# Editing a minibinder against a Ferrimonas Sel1 repeat protein

The target was a Sel1 repeat family protein from Ferrimonas, possibly a single domain of it. Its binding site was made of helices and loops, where nonpolar side chains lay among polar and charged ones. The binder was a helical minibinder of 65 residues. All structures and binding effects described here came from computation rather than experiment.

Target sequence: MKRLLLLLTSMLMLAPAKAELQVVELYSQDELLQMIRANTHLIQMKRDDCQLLEDVRAHAKILKEPAYQMLWGDMLMYGVCVDEDVRRGFSFLEAAGNAGLADAHEQLGRYYQRGEFTVVSPDKAVHFYKLAAEQGHLRAQFSLAKMYINGFGAPRDYPQAYRWLFERVYEYPELKQEADQLLAQLSQKIPGGVVESIQADRKFQDEYR

Starting binder sequence: MIDYKKLSKEEFAQELVKVYREAKGNFAKFIDAISDEMFDAMKKILADKLNNEGFDIEDYLDKLA

In the starting model, the binder's second and third helices lay against the target between Asn39 and Arg47. The loop leading to its fourth helix reached across to the target's Arg139, Arg168 and Tyr172. Each candidate was compared with the parent sequence, meaning the best design up to that point.

## The helices facing the target's central stretch

The I31L candidate was assessed against the parent sequence, and its predicted binding was judged far worse. In the binder's second helix, Ile31 had nestled against the target's Leu42, Ile43 and Val80. With leucine, no reliable bound arrangement emerged. The two side chains are equally large but branch at different points, so this nonpolar patch may have been sensitive to shape.

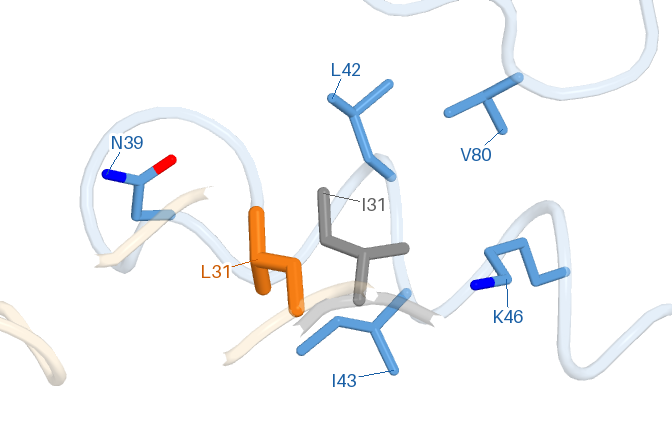
The I31L edit beside target Leu42, Ile43 and Val80, with the old side chain in gray, the new one in orange and target residues in blue. In every panel, a dashed line is a polar contact in that particular model; only those that persist from model to model count as bonds in the text.

Against the target, K43E/N52K performed far worse than the parent sequence in the predictions. The binder's Lys43, in the third helix, had only grazed target Gln44. Its loop residue Asn52 had rested on target Tyr172 and hydrogen bonded to Glu174. The candidate could not be placed with confidence, and either the reversed charge or the longer loop side chain could have been responsible.

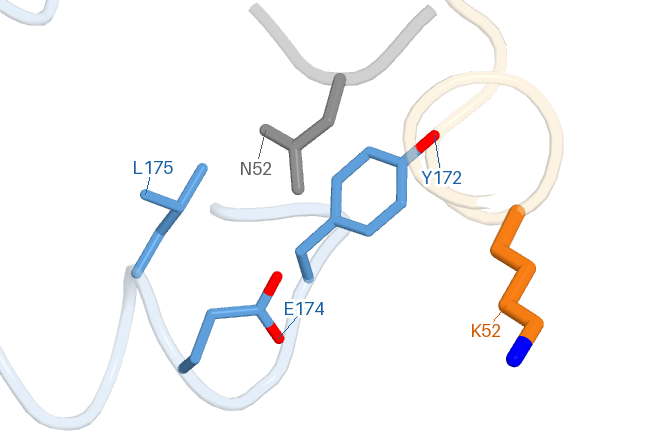
N52K, overlaid on the parent's pose, near target Tyr172, Glu174 and Leu175.

Where D36H was made, the binder's predicted affinity fell steeply. Asp36, in its third helix, had made only slight contact with target Arg47, yet the histidine candidate had no dependable docked position. An imidazole ring may have been too bulky there, although so faint a contact explained little.

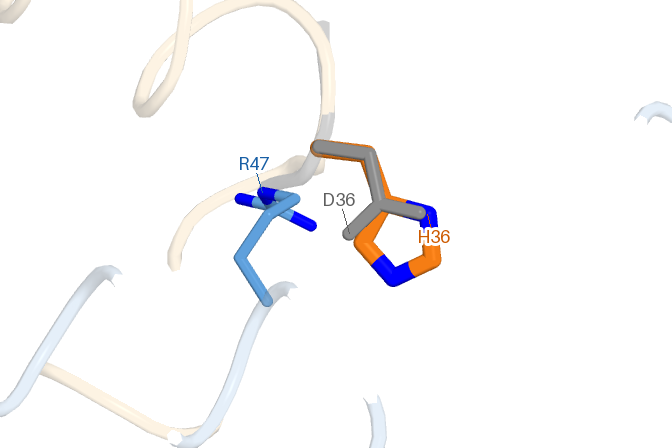
D36H, overlaid on the parent's pose, beside target Arg47.

With D36Y/D56E, the binder was expected to hold the target far less avidly. Besides placing a larger ring at position 36, this lengthened the binder's loop residue Asp56, which had hydrogen bonded to target Asn39 and formed a salt bridge with Arg139. Glutamate keeps the charge but carries it one carbon farther out. No convincing complex was found, and the two edits could not be told apart.

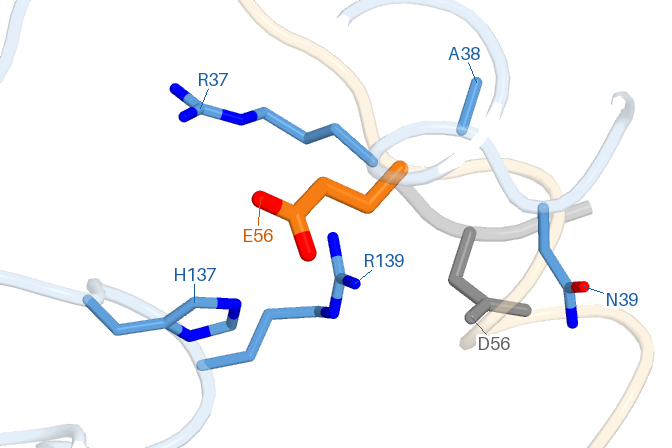
D56E, overlaid on the parent's pose, near target Ala38, Asn39 and Arg139.

## The loop and its flanking helices

For the D48F candidate, the computed strength of binding shrank sharply. The binder's Asp48, late in the third helix, had just brushed target Tyr172. A phenylalanine might in principle stack against a tyrosine, but the model settled on no trustworthy pose. The original contact did not account for so large a loss.

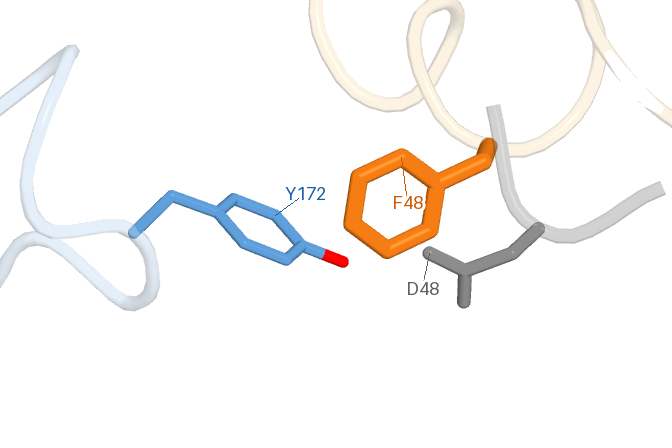
D48F beside target Tyr172.

When N52G was assessed, the binder was predicted to underperform the parent sequence by a wide margin, and its placement became uncertain. Glycine removed the side chain that had lain against target Tyr172 and offered a hydrogen bond to Glu174. It also makes a loop more flexible. Since this edit stood alone, it suggested that the binder's Asn52 mattered for those contacts, for the loop's shape, or both.

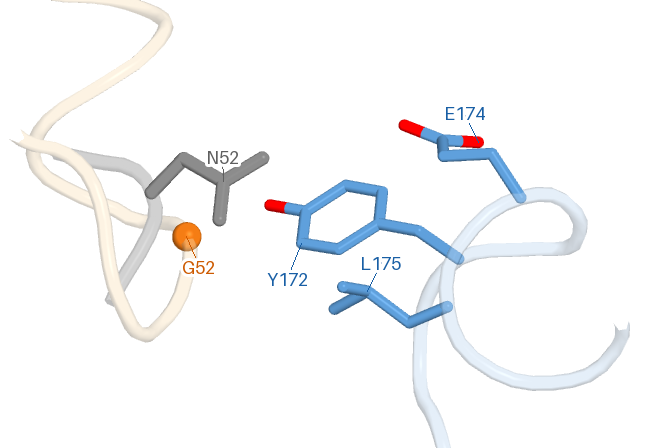
N52G near target Tyr172, Glu174 and Leu175.

The F55H/E58T candidate's modelled binding was judged far worse than that of the parent sequence. The binder's Phe55, in the loop, had hydrogen bonded through its backbone to target Arg139, while Glu58 in the fourth helix had hardly reached Asn39. No reliable pose remained. Histidine retains the same backbone groups, so the old contacts gave no clear explanation and singled out neither edit.

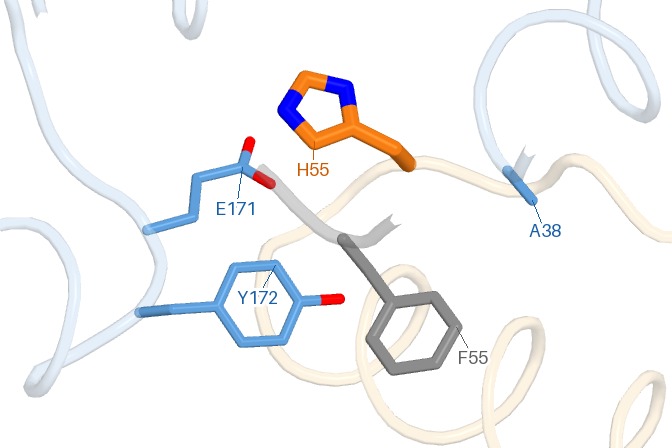
F55H, overlaid on the parent's pose, near target Ala38, Glu171 and Tyr172.

## Charged and nonpolar contacts across the site

Against the target, D32K performed better than the parent sequence in the model. The binder's Asp32, in the second helix, had formed both a salt bridge and a backbone hydrogen bond with target Lys46. Lysine gave up the salt bridge but kept the backbone bond.

Elsewhere, the binder's Ile31 gained its own backbone hydrogen bond to Lys46, and Asn52 gained a hydrogen bond to target Tyr172, although Asp36 came close to the like charge of target Asp49. A small reseating of the binder may have been worth more than the lost ion pair, since exposed salt bridges often contribute little in water. D32K was carried forward into the new parent sequence.

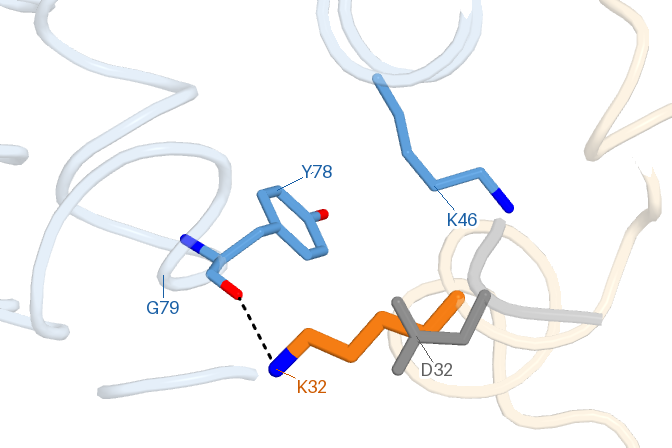
D32K near target Lys46, Tyr78 and Gly79.

Where F39L/N52G was made, predicted affinity dropped a long way, and no credible complex formed. The binder's Phe39, in the third helix, had spread over target Thr40, Ile43, Gln44 and Arg47, a surface leucine would probably cover less fully. However, N52G had already been damaging alone and again removed the side chain facing target Tyr172, so the cost of F39L remained unknown.

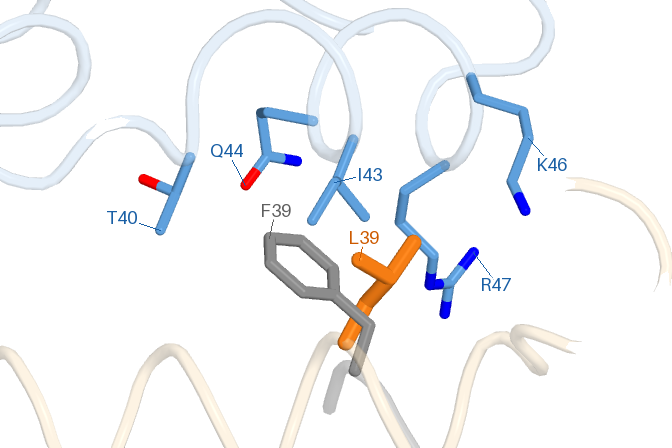
F39L, overlaid on the parent's pose, near target Thr40, Ile43, Gln44 and Arg47.

With E53L, the model suggested that the binder would grip the target far less avidly. Its loop residue Glu53 had leaned on target Leu138 and formed a salt bridge with Arg168, despite the nearby negative charge of Glu171. Leucine could supply nonpolar contact but could not pair with arginine, and the pose was no longer dependable. This particular salt bridge therefore appeared valuable.

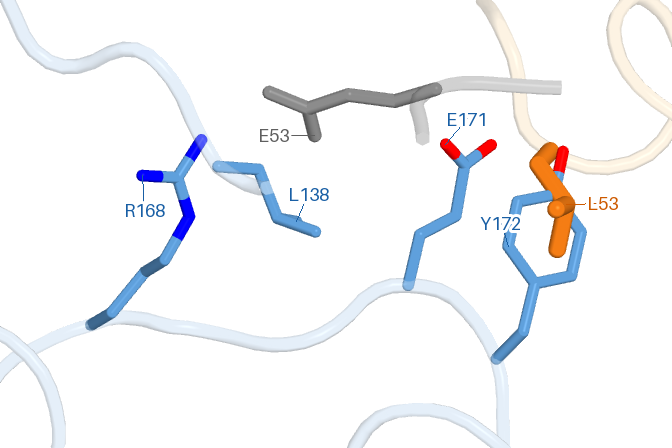
E53L, overlaid on the parent's pose, near target Leu138, Arg168 and Glu171.

For N52D/E58Q, the predicted strength of binding shrank greatly, leaving no well-defined complex. The binder's Asn52 had been hydrogen bonded to target Tyr172, and aspartate would bring a negative charge near Glu174. In this parent, the binder's Glu58 had hydrogen bonded to target Asn39 and paired with Arg110, while lying near the like-charged Glu116. Glutamine would remove both the attraction and the repulsion. This candidate alone could not apportion the loss.

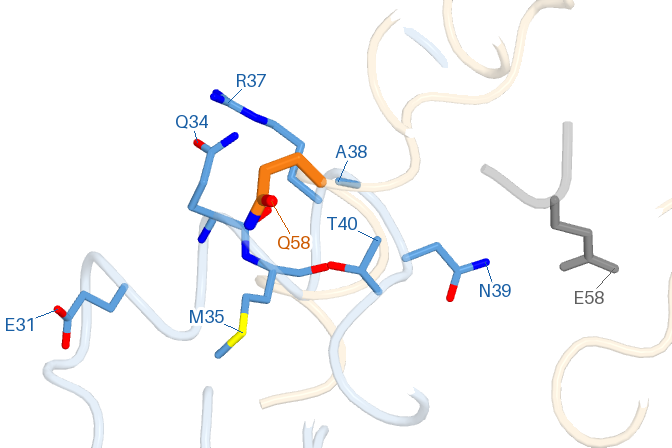
E58Q, overlaid on the parent's pose, near target Arg37, Ala38 and Asn39.

## The helical faces and their edges

When F12L/D36N was assessed, the binder was predicted to perform much like the parent sequence, which was retained. Position 12, in the binder's first helix, made no lasting target contact with either side chain. Asn36 lay against target Arg47 as Asp36 had, without the charge repulsion from Asp49. Set beside the histidine and tyrosine candidates, this hinted that compact size mattered more than charge at position 36.

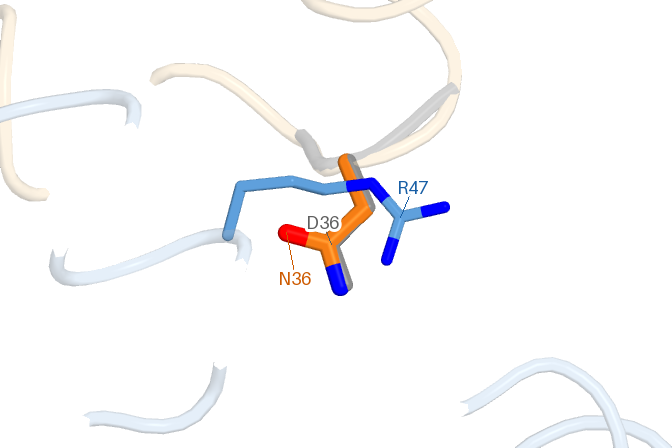
D36N beside target Arg47.

The A28Q candidate's computed binding was judged about equivalent, so the edit was not kept. In the binder's second helix, Ala28 had sat against target Tyr78. Glutamine maintained that contact and added hydrogen bonds to the Tyr78 backbone and to Glu84. These may only have repaid the cost of immobilizing a flexible side chain and stripping away its water.

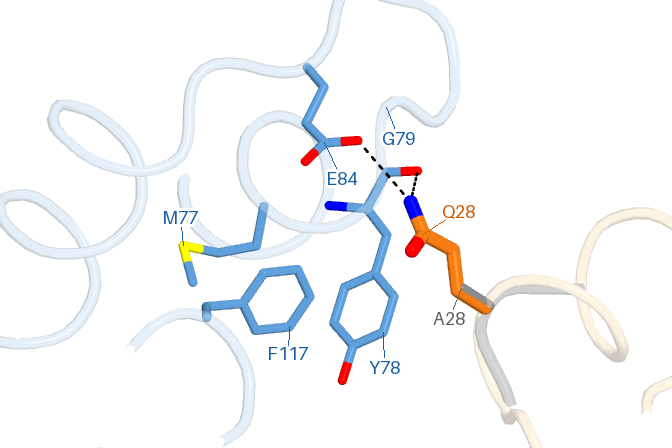
A28Q near target Tyr78, Gly79 and Glu84.

Against the target, I31V/F39H performed far worse than the parent sequence in the predictions and could not be reliably docked. Valine shortened the binder's Ile31, which had pressed against target Leu42 and Ile43. Histidine put a smaller, more polar ring in place of Phe39 over target Thr40, Ile43, Gln44 and Arg47. Both edits plausibly weakened the same nonpolar patch, but their shares could not be separated.

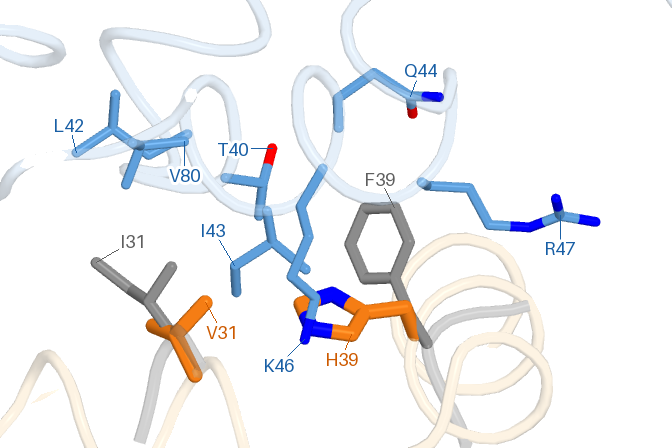
I31V/F39H, overlaid on the parent's pose, near target Leu42, Ile43, Gln44 and Arg47.

Where N51L was made, predicted affinity was roughly preserved. The binder's Asn51, at the end of the third helix, had only skimmed target Gln34 in this parent, whereas leucine settled against it. Nonpolar contact with a polar side chain apparently offered little, and the parent sequence stayed unchanged.

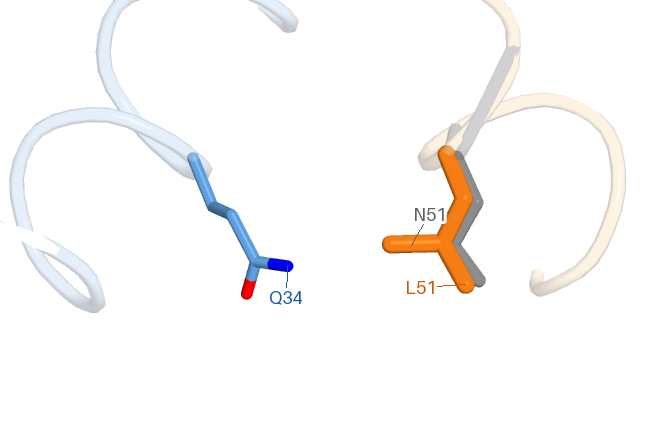
N51L beside target Gln34.

With D56N/E58Q, the binder was expected to hold the target more avidly, and both edits were kept. Its Asn56 preserved Asp56's hydrogen bond to target Asn39 and its contact with Arg139. Gln58 gave up Glu58's hydrogen bond to Asn39 and salt bridge with Arg110, but escaped the repulsion from Glu116, touching that region only lightly. Meanwhile, the binder's Asp59 gained a salt bridge with target Arg114, and Asn52 switched its hydrogen bond from Tyr172 to Glu174.

Removing two negative charges may have let this segment settle more comfortably, though neither edit could be credited alone. The presence of E58Q here also made N52D the likelier source of the earlier N52D/E58Q loss.

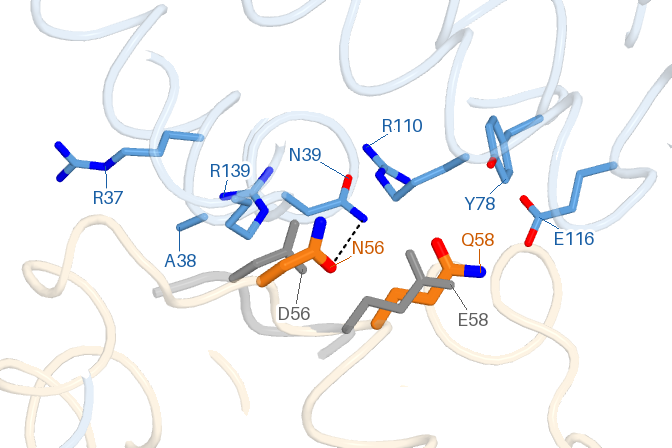
D56N/E58Q near target Asn39, Arg110, Glu116 and Arg139.

## The whole interface

The best design carried D32K/D56N/E58Q. It was predicted to bind far better than the starting design, with a confidently modelled interface.

Final binder sequence: MIDYKKLSKEEFAQELVKVYREAKGNFAKFIKAISDEMFDAMKKILADKLNNEGFNIQDYLDKLA

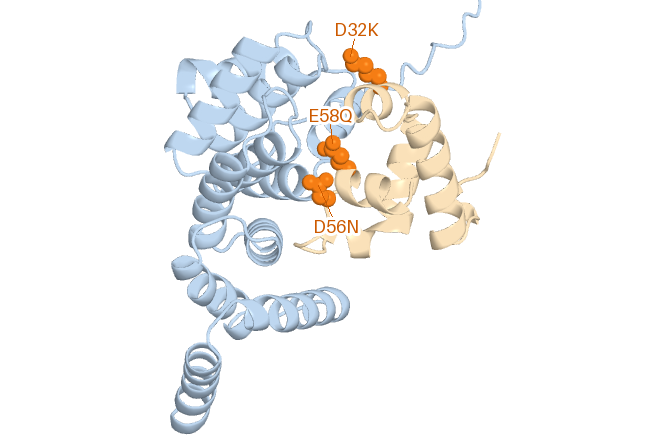
The whole final complex, with the target in pale blue, the binder in pale orange and the side chains that differ from the start as orange spheres.

The predictions favored a close nonpolar fit around target Ile43, supplied by the binder's Ile31 and Phe39. Even leucine was poorly tolerated at position 31, while the case for Phe39 rested on its contacts and on paired edits. In the binder's loop, they favored asparagine at 52 against target Tyr172 and Glu174, and an acidic side chain at 53 for Arg168. Backbone hydrogen bonds from binder positions 31, 32 and 34 to target Lys46, from 55 to Arg139 and from 57 to Ala38 also supported the modelled complex.

The models preferred lysine to aspartate at binder position 32, and neutral amides together at 56 and 58, with Asp40 and Asp59 pairing with target Arg47 and Arg114. Positions 28 and 51 accepted changes without benefit. The predictions argued against rings at 36 and 48, glycine at 52, and trading Glu53 for a nonpolar residue.